Designing a Minibinder Against a Tetratricopeptide Repeat Protein

A surface rich in amide side chains poses an awkward chemical problem. Asparagine and glutamine form hydrogen bonds readily with water, so a binder that covers them must replace those bonds, while also finding enough nonpolar surface to bury. The target here, a tetratricopeptide repeat protein from Gammaproteobacteria, presents such a surface, with methionines, valines and arginines scattered among the amides of its helices. All the structures and binding effects described below come from calculation, and none has been measured.

The target sequence is: LALSEALGRKEGMANQYGNMGNVYRVRGELDAALKMHQHSLSLNEALGRKEGMANQYGNMGLIYQTRGELDTALDMYQQSLALSEALGRKEGMANQYGNIGNVYRVRGELDTALEMFQKSLALSEALGRKEGMANQYGNIGHIYRERGELDRAKTMWLRSLALFEEVGSAPQIKQTKALLNSLAEPIPEDD

The starting design, a minibinder of 91 residues, is: SSRRRRGLQNENGDFLVDPYGDFDEDDAFESNVGFLAEVAEDPELDEDLRAQIEEGLARAEEDPDSDDVYDEILDLAERALDFLPEQLANQ

Structure prediction before any mutation:
């Protein structure tokens, strides 16, 4: 009984550290966020909770990417993806394919990025997750814009916008409309 | 209602994804509140910390959308986490 209560408290602590890490991340306190996620990861490892480990690896990847540490971010996302695959969690796989794709896009590896976004989109479609589909249409639109295929970029962003409007994601609606408006204006060189 | 900060998009509007679902600050706030409510019931909790947690929880119930309350709950949760590792070491 005492051991069961101690294990339950460690599980609760692992969850709480992860929660705190996410809060610090969205507030822009990236060092504190990383410290919290590292604590959560260590506890999840000690408890053998692979789902928790996958969550923390993915969250740490977001932080490293925000800091511009793309190789580390990619490693974190790949570890999260491997755990999601082992667990059969297609939602987790879709999430990490999308994030991995963004790392490749920022690195200029557009063909690889598109492949990752398409894998993420296919999984989101199979799962019926409209927000996930909207995210990947948005990301694919960025690929087409970077290739100079502006009509295709517009098509992808219109699909993304329709899906975000359907689910009521006001921040993403605003962001996607801004992207579409940018296509109607000359794009400054070397921005 | 949700808070305005998203944290899931970068400067160019890339659509980054939280690994296992979109992060929701309202859900995170509620989780911190629930955590603190459980910690406040621990008979070995420091009495000053318990009192502050109970006052913070009362404010969270009264004004859950206040940024000051959000910050107070976050601070209390961090301090409670420092307490719990010490208690687990004694078991």
């Amino acid at each position: 009984l005492a051991l069961s209560e101690a294990l339950g408290r460690k599980e609760g602590m692992a969850n709480q550290y992860g929660n705190m890490g996410n809060v610090y991340r969205v507030r822009g306190e990236l060092d504190a966020a990383l410290k919290m996620h590292q604590h959560s990861l260590s506890l999840n490892e000690a408890l053998g909770r692979k789902e928790g480990m996958a969550n923390q690896y993915g969250n740490m990847g977001l932080i490293y990417q925000t800091r511009g540490e793309l190789d580390t971010a990619l490693d974190m996302y790949q570890q999260s993806l491997a755990l999601s695959e082992a667990l059969g969690r297609k939602e987790g796989m879709a999430n990490q394919y999308g994030n991995i794709g963004n790392v490749y896009r920022v690195r200029g590896e557009l063909d690889t990025a598109l492949e990752m976004f398409q894998k993420s989109l296919a999984l989101s479609e199979a799962l019926g997750r409209k927000e996930g589909m909207a995210n990947q249409y948005g990301n694919i639109g960025h690929i087409y814009r970077e290739r100079g295929e502006l009509d295709r970029a517009k098509t992808m962003w219109l699909r993304s916008l329709a899906l975000f409007e359907e689910v009521g994601s006001a921040p993403q609606i605003k962001q996607t409309k801004a992207l579409l408006n940018s296509l109607a204006e000359p794009i400054p060189e070397d921005d | 209602s949700s808070r305005r900060r998203r944290g899931l998009q970068n400067e160019n509007g890339d659509f980054l994804v939280d690994p296992y679902g979109d992060f929701d600050e309202d859900d995170a706030f509620e989780s911190n509140v629930g955590f603190l409510a459980e910690v406040a019931e621990d008979p070995e909790l420091d009495e000053d910390l318990r009192a502050q947690i109970e006052e913070g929880l009362a404010r969270a119930e009264e004004d859950p959308d206040s940024d000051d309350v959000y910050d107070e709950i976050l601070d209390l949760a961090e301090r409670a986490l420092d307490f719990l590792p010490e208690q687990l070491a004694n078991q």

In the starting model, a long binder loop lies across the target's asparagines, with F15 resting against target N135, G138, N139, F164 and L179. The binder's first helix meets target Q16 and N19, and its third helix runs along target M13, Y17, M20, V23 and Y24. Salt bridges at the margins join binder D14, D42 and D71 to target R105, R9 and R27, respectively. Each mutant is made from the best design so far and compared with it.

The first mutant, E11P+L16F+Y70F+P85D, outperforms the starting design in silico by a wide margin. In the binder's loop, E11 has no steady partner, whereas proline grazes target Q65. L16 lies against target L62 and N102, while the phenylalanine rests on Q65 and makes a backbone hydrogen bond to N135. In the third helix, F70 keeps the tyrosine's contact with target V23 and adds R27. D85 stays against target M13 and gains a hydrogen bond to Y17, which a proline side chain cannot make. The pose also shifts, and binder Q87 forms a hydrogen bond to target R9. Removing a proline from a helix may steady it, but no single mutation can be given the credit. All four are carried forward.

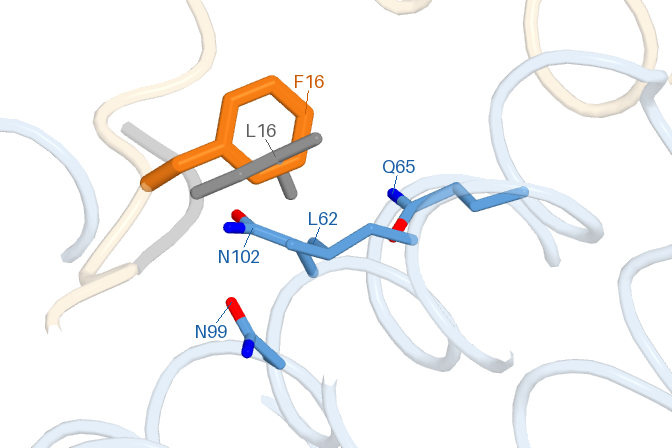
The L16F mutation near target L62, Q65, N99 and N102, with the old side chain in gray, the new one in orange and target residues in blue. Only one of the repeated predictions is pictured each time, with dashes for its possible hydrogen bonds; only those that persist from model to model count as bonds in the text.

V17T+D18N+F70K+L81A is disfavored by the calculation. Loop residue V17 contacts target N95 and makes a backbone hydrogen bond to N99, but threonine only brushes N102, N135 and N139. Position 18 touches the target lightly as either aspartate or asparagine. In the third helix, K70 gives up the contact with target V23 and brings a positive charge near R27. A81 retains only target Y17, where leucine also covers M13 and Q16. Binder D85 gains a hydrogen bond to target H39, but the general thinning of contacts probably outweighs it. The mutant is set aside, with the cause undivided among its mutations.

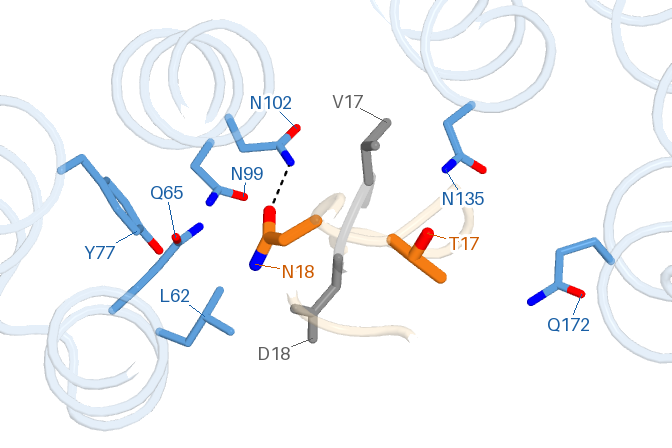
D18N and V17T, with the old binder laid onto the new pose, among target residues including L62, N99, N102 and N135.

D18E leaves predicted binding about where it was. The loop aspartate only skims target R25 and L62. Glutamate, longer by a methylene group, lies against target N95, forms a salt bridge with R129 and makes hydrogen bonds to N135 and Q136. Binder F16 also gains a backbone hydrogen bond to target N139. These polar contacts may do little more than repay the cost of stripping water from the groups involved. The design keeps D18.

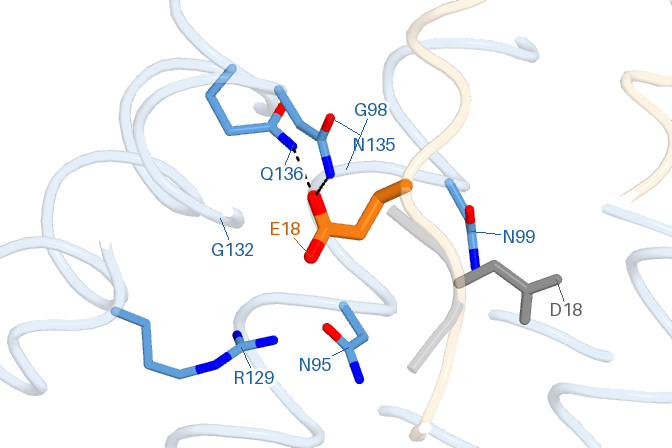
D18E, with the old binder laid onto the new pose, near target N95, R129, N135 and Q136.

D14N is predicted to be harmless, though it brings no gain. The aspartate sits against target N102 and pairs with R105, whereas the neutral asparagine loses the salt bridge and lies on L179. Farther away, binder F70 loses contact with target R27. This loop salt bridge appears dispensable, but the mutation is not adopted.

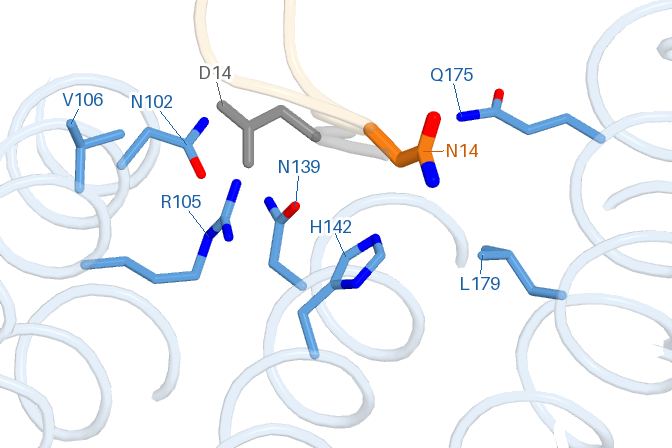
D14N and its surroundings, including target N102, R105 and L179.

The calculation is similarly indifferent to F15E. The loop phenylalanine nestles among target N135, G138, H142, F164, Q175 and L179, with its backbone bonded to N139. Glutamate leaves this pocket to make a hydrogen bond to target Q65 and rest on N102. Binder G13 loses its backbone bond to target Q175, while binder F16 picks up the one to N139. The contacts do not readily explain why losing so much packing costs so little, although the loop may be flexible enough to compensate. F15 stays.

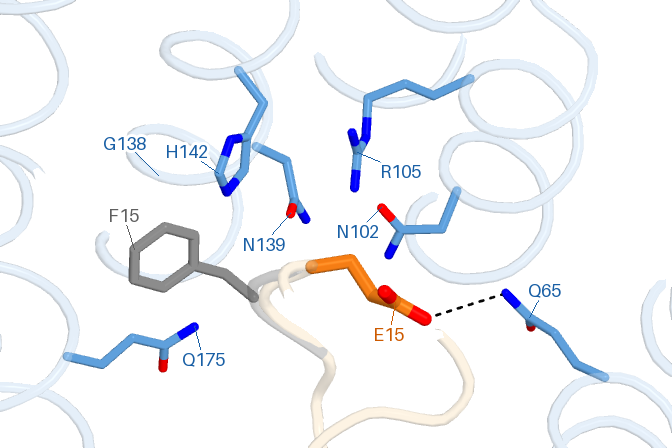
F15E among target residues including Q65, N102, G138, N139 and H142.

With F16R, predicted binding is again essentially unchanged. The phenylalanine's contact with target Q65 and its backbone bond to N135 give way to glancing contacts with L62, Q65, T66, N99, N102 and N135. Binder N12 gains a backbone hydrogen bond to target R105. An aromatic ring does not seem necessary at this position, but arginine offers no advantage and is not kept.

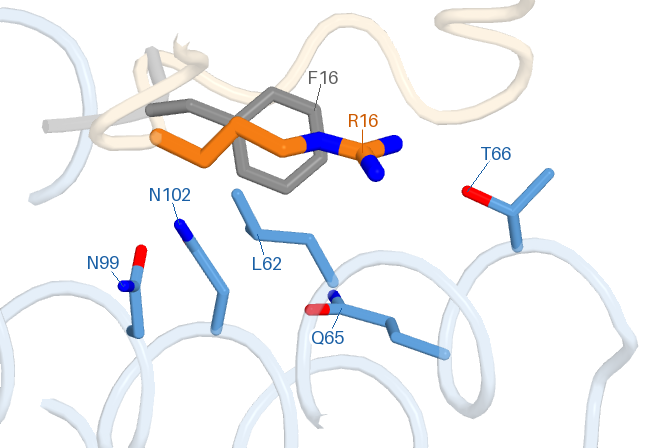
F16R beside target L62, Q65, T66, N99 and N102.

F16Y+A28Y+F35L+L81I underperforms badly in silico. Y16 makes only light contact with target N99, N102 and N135. In the first helix, the small A28, which grazes target N19 and V23, becomes a tyrosine pressed against V23, Y24 and R27, and position 35 moves from target Q16 to M20. In the third helix, I81 leaves target M13, Q16 and Y17 for M36. The pose shifts, and binder N32 loses its hydrogen bond to target Q16. In the loop, binder Y20 leaves target N55 for N22, displacing the contact made there by binder F23. The bulk at 28 or the branched side chain at 81 could plausibly have pushed the helices out of place, but this mutant cannot distinguish the causes. None of its mutations is retained.

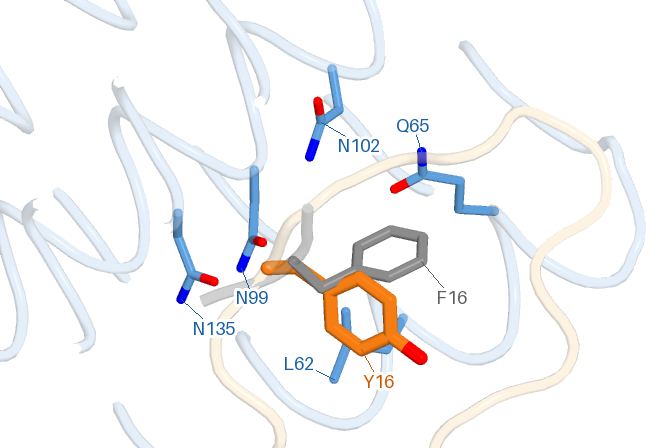
F16Y near target L62, Q65, N99, N102 and N135.

F35L on its own is predicted to be harmless. Leucine lies against target Q16 just as phenylalanine does. The pose shifts here too: binder N32 loses its hydrogen bond to target N19, while binder Y20, E78 and L81 gain contacts with target N22, M36 and M20, respectively. Either nonpolar side chain seems adequate, so F35L alone does not account for the previous result. The design keeps F35.

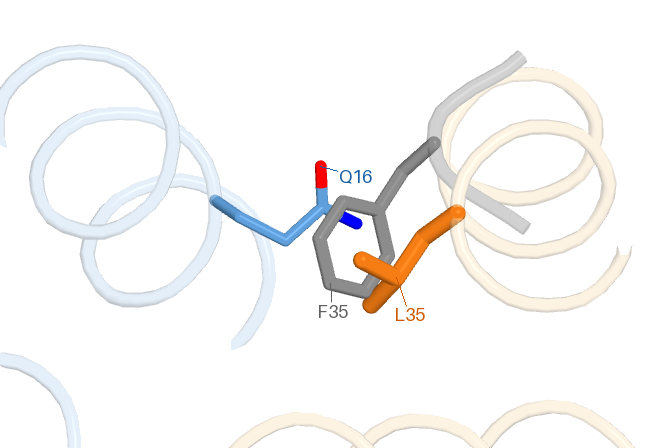
F35L against target Q16.

R6E is neither favored nor disfavored by the calculation. Neither side chain makes a lasting contact with the target from this position near the binder's amino terminus, which probably explains why reversing the charge matters so little. R6 remains.

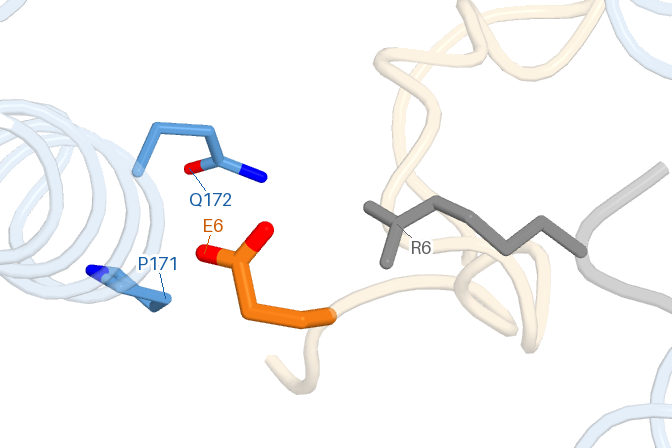
R6E, with the old binder laid onto the new pose, shown with target P171 and Q172.

D42S is expected to hurt binding. The aspartate, in the loop after the first helix, forms a salt bridge with target R9, whereas the short, neutral serine finds no steady partner. New contacts appear elsewhere, from binder L8, D14 and F16 to target R25, Q175 and L62, but they evidently do not compensate. The lost charge pair is the likely cause, so salt bridges on this surface need not be equally valuable. D42 is retained.

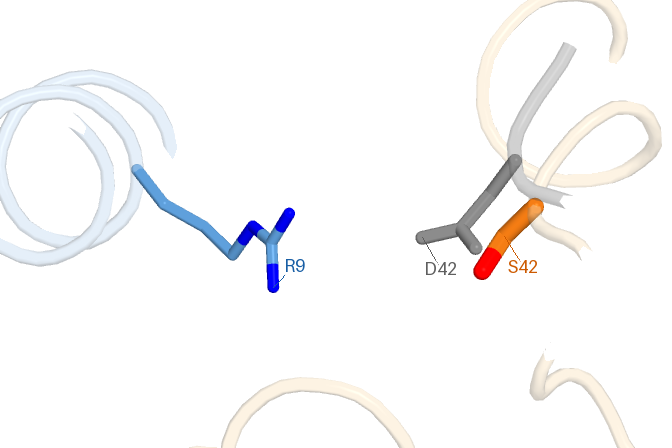
D42S beside target R9.

A77V outperforms the best design so far in silico. Both residues face target M20 from the third helix, but valine's extra methyl groups probably fill the space against the flexible, nonpolar methionine more completely. Binder E78 also settles against target Y24, and binder F16 gains a backbone hydrogen bond to target N139. V77 is carried forward.

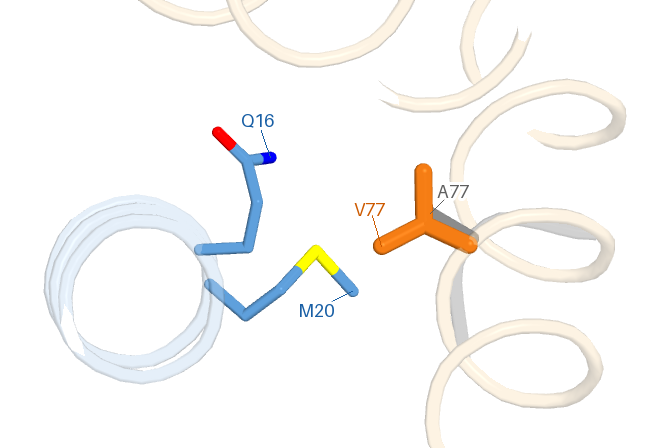
A77V with target Q16 and M20.

F16E makes no appreciable difference to predicted binding. In the current model, the phenylalanine's backbone bonds to target N139, while glutamate instead rests on L62. Binder D14 and V17 gain contacts with target N102 and N95. Position 16 thus accepts either charge, which suggests that its side chain contributes little. F16 is left in place.

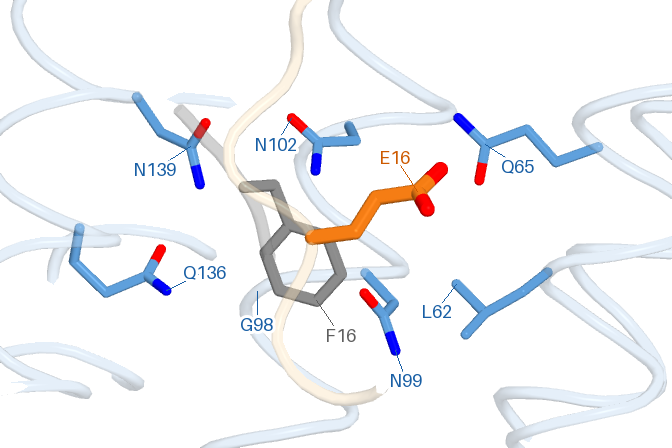
F16E among target residues including L62, Q65, N102 and N139.

N32F is favored by the calculation. The asparagine in the first helix makes hydrogen bonds to target Q16 and N19. Phenylalanine gives these up and spreads across target N19, M20 and V23, while neighboring binder S31 takes over the bond to N19. Binder A28 and L8 gain contacts with target N19 and R25, and the F16 and E78 contacts that arrived with A77V are lost. The likely advantage is that the ring buries nonpolar surface while the target's amide still has a partner. F32 joins the design.

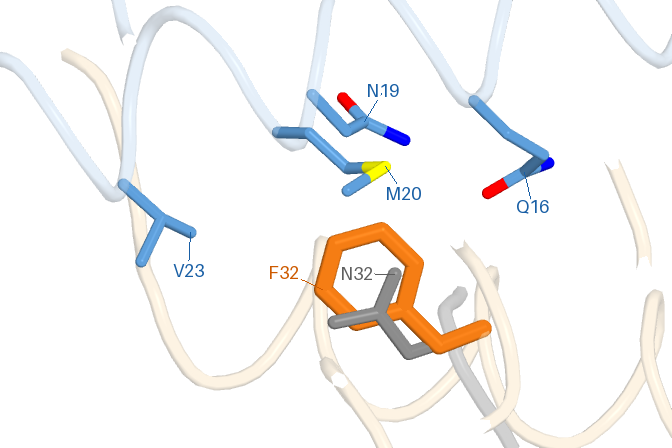
N32F against target Q16, N19, M20 and V23.

G21D has a neutral outcome in silico. The loop glycine only grazes target N95, and the aspartate has no stable contact at all. The added charge presumably stays in water, and the mutation is not taken up.

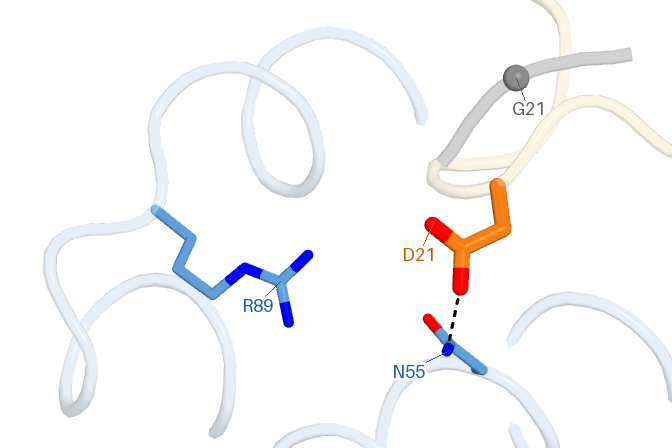
G21D shown with target N55 and R89.

L81Y is predicted to be very harmful. Leucine fits among target M13, Q16 and Y17, whereas tyrosine keeps M13 and Y17, loses Q16 and reaches L43. Binder F32 gains a contact with target Q16, but the hydrogen bonds from binder S31 to target N19 and from binder D85 to target Y17 disappear, as does the contact of binder L88 with target M13. The site seems to require leucine's particular shape. Alanine and isoleucine also lose Q16 and appear in disfavored mutants, although only tyrosine is tested alone. L81 stays.

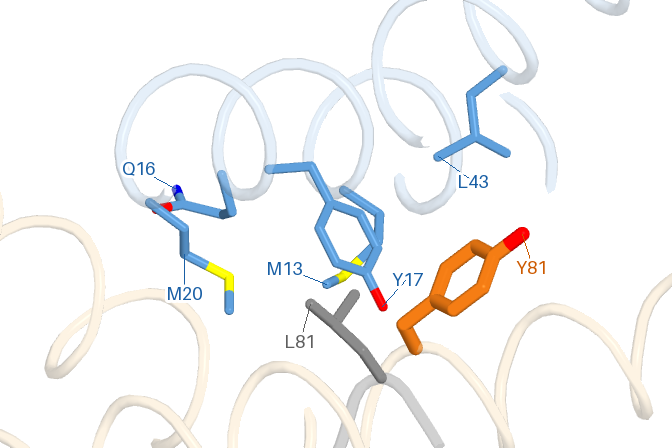
L81Y among target M13, Q16, Y17, M20 and L43.

The best design overall carries E11P+L16F+N32F+Y70F+A77V+P85D. It far outperforms the starting design in silico, and its interface is predicted with confidence.

Its sequence is: SSRRRRGLQNPNGDFFVDPYGDFDEDDAFESFVGFLAEVAEDPELDEDLRAQIEEGLARAEEDPDSDDVFDEILDLVERALDFLDEQLANQ

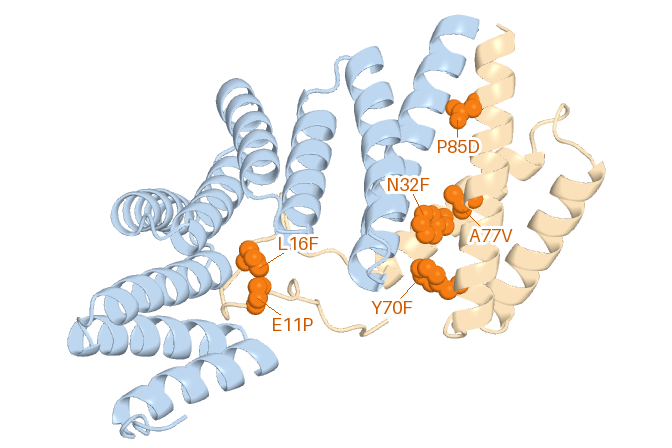
The final complex, with the target in pale blue, the binder in pale orange and the side chains that differ from the start as orange spheres.

For this target, the predictions favor well-fitted nonpolar side chains over the patch running from target M13 to V23. That means leucine at binder position 81, valine rather than alanine at 77 and phenylalanine at 32, with either phenylalanine or leucine at 35. They also favor aspartate at binder position 42, facing target R9. Binder S31 and D85 supply hydrogen bonds at the edge of the patch and F70 covers target V23, although none of these is tested alone. The long loop makes extensive contact but tolerates individual changes at 14, 15, 16, 18 and 21, and extra polar contacts there bring no predicted gain. The changes to avoid are tyrosine at 81, loss of the charge at 42 and, less certainly, combinations that thin the helical packing or move the helices off the methionine patch.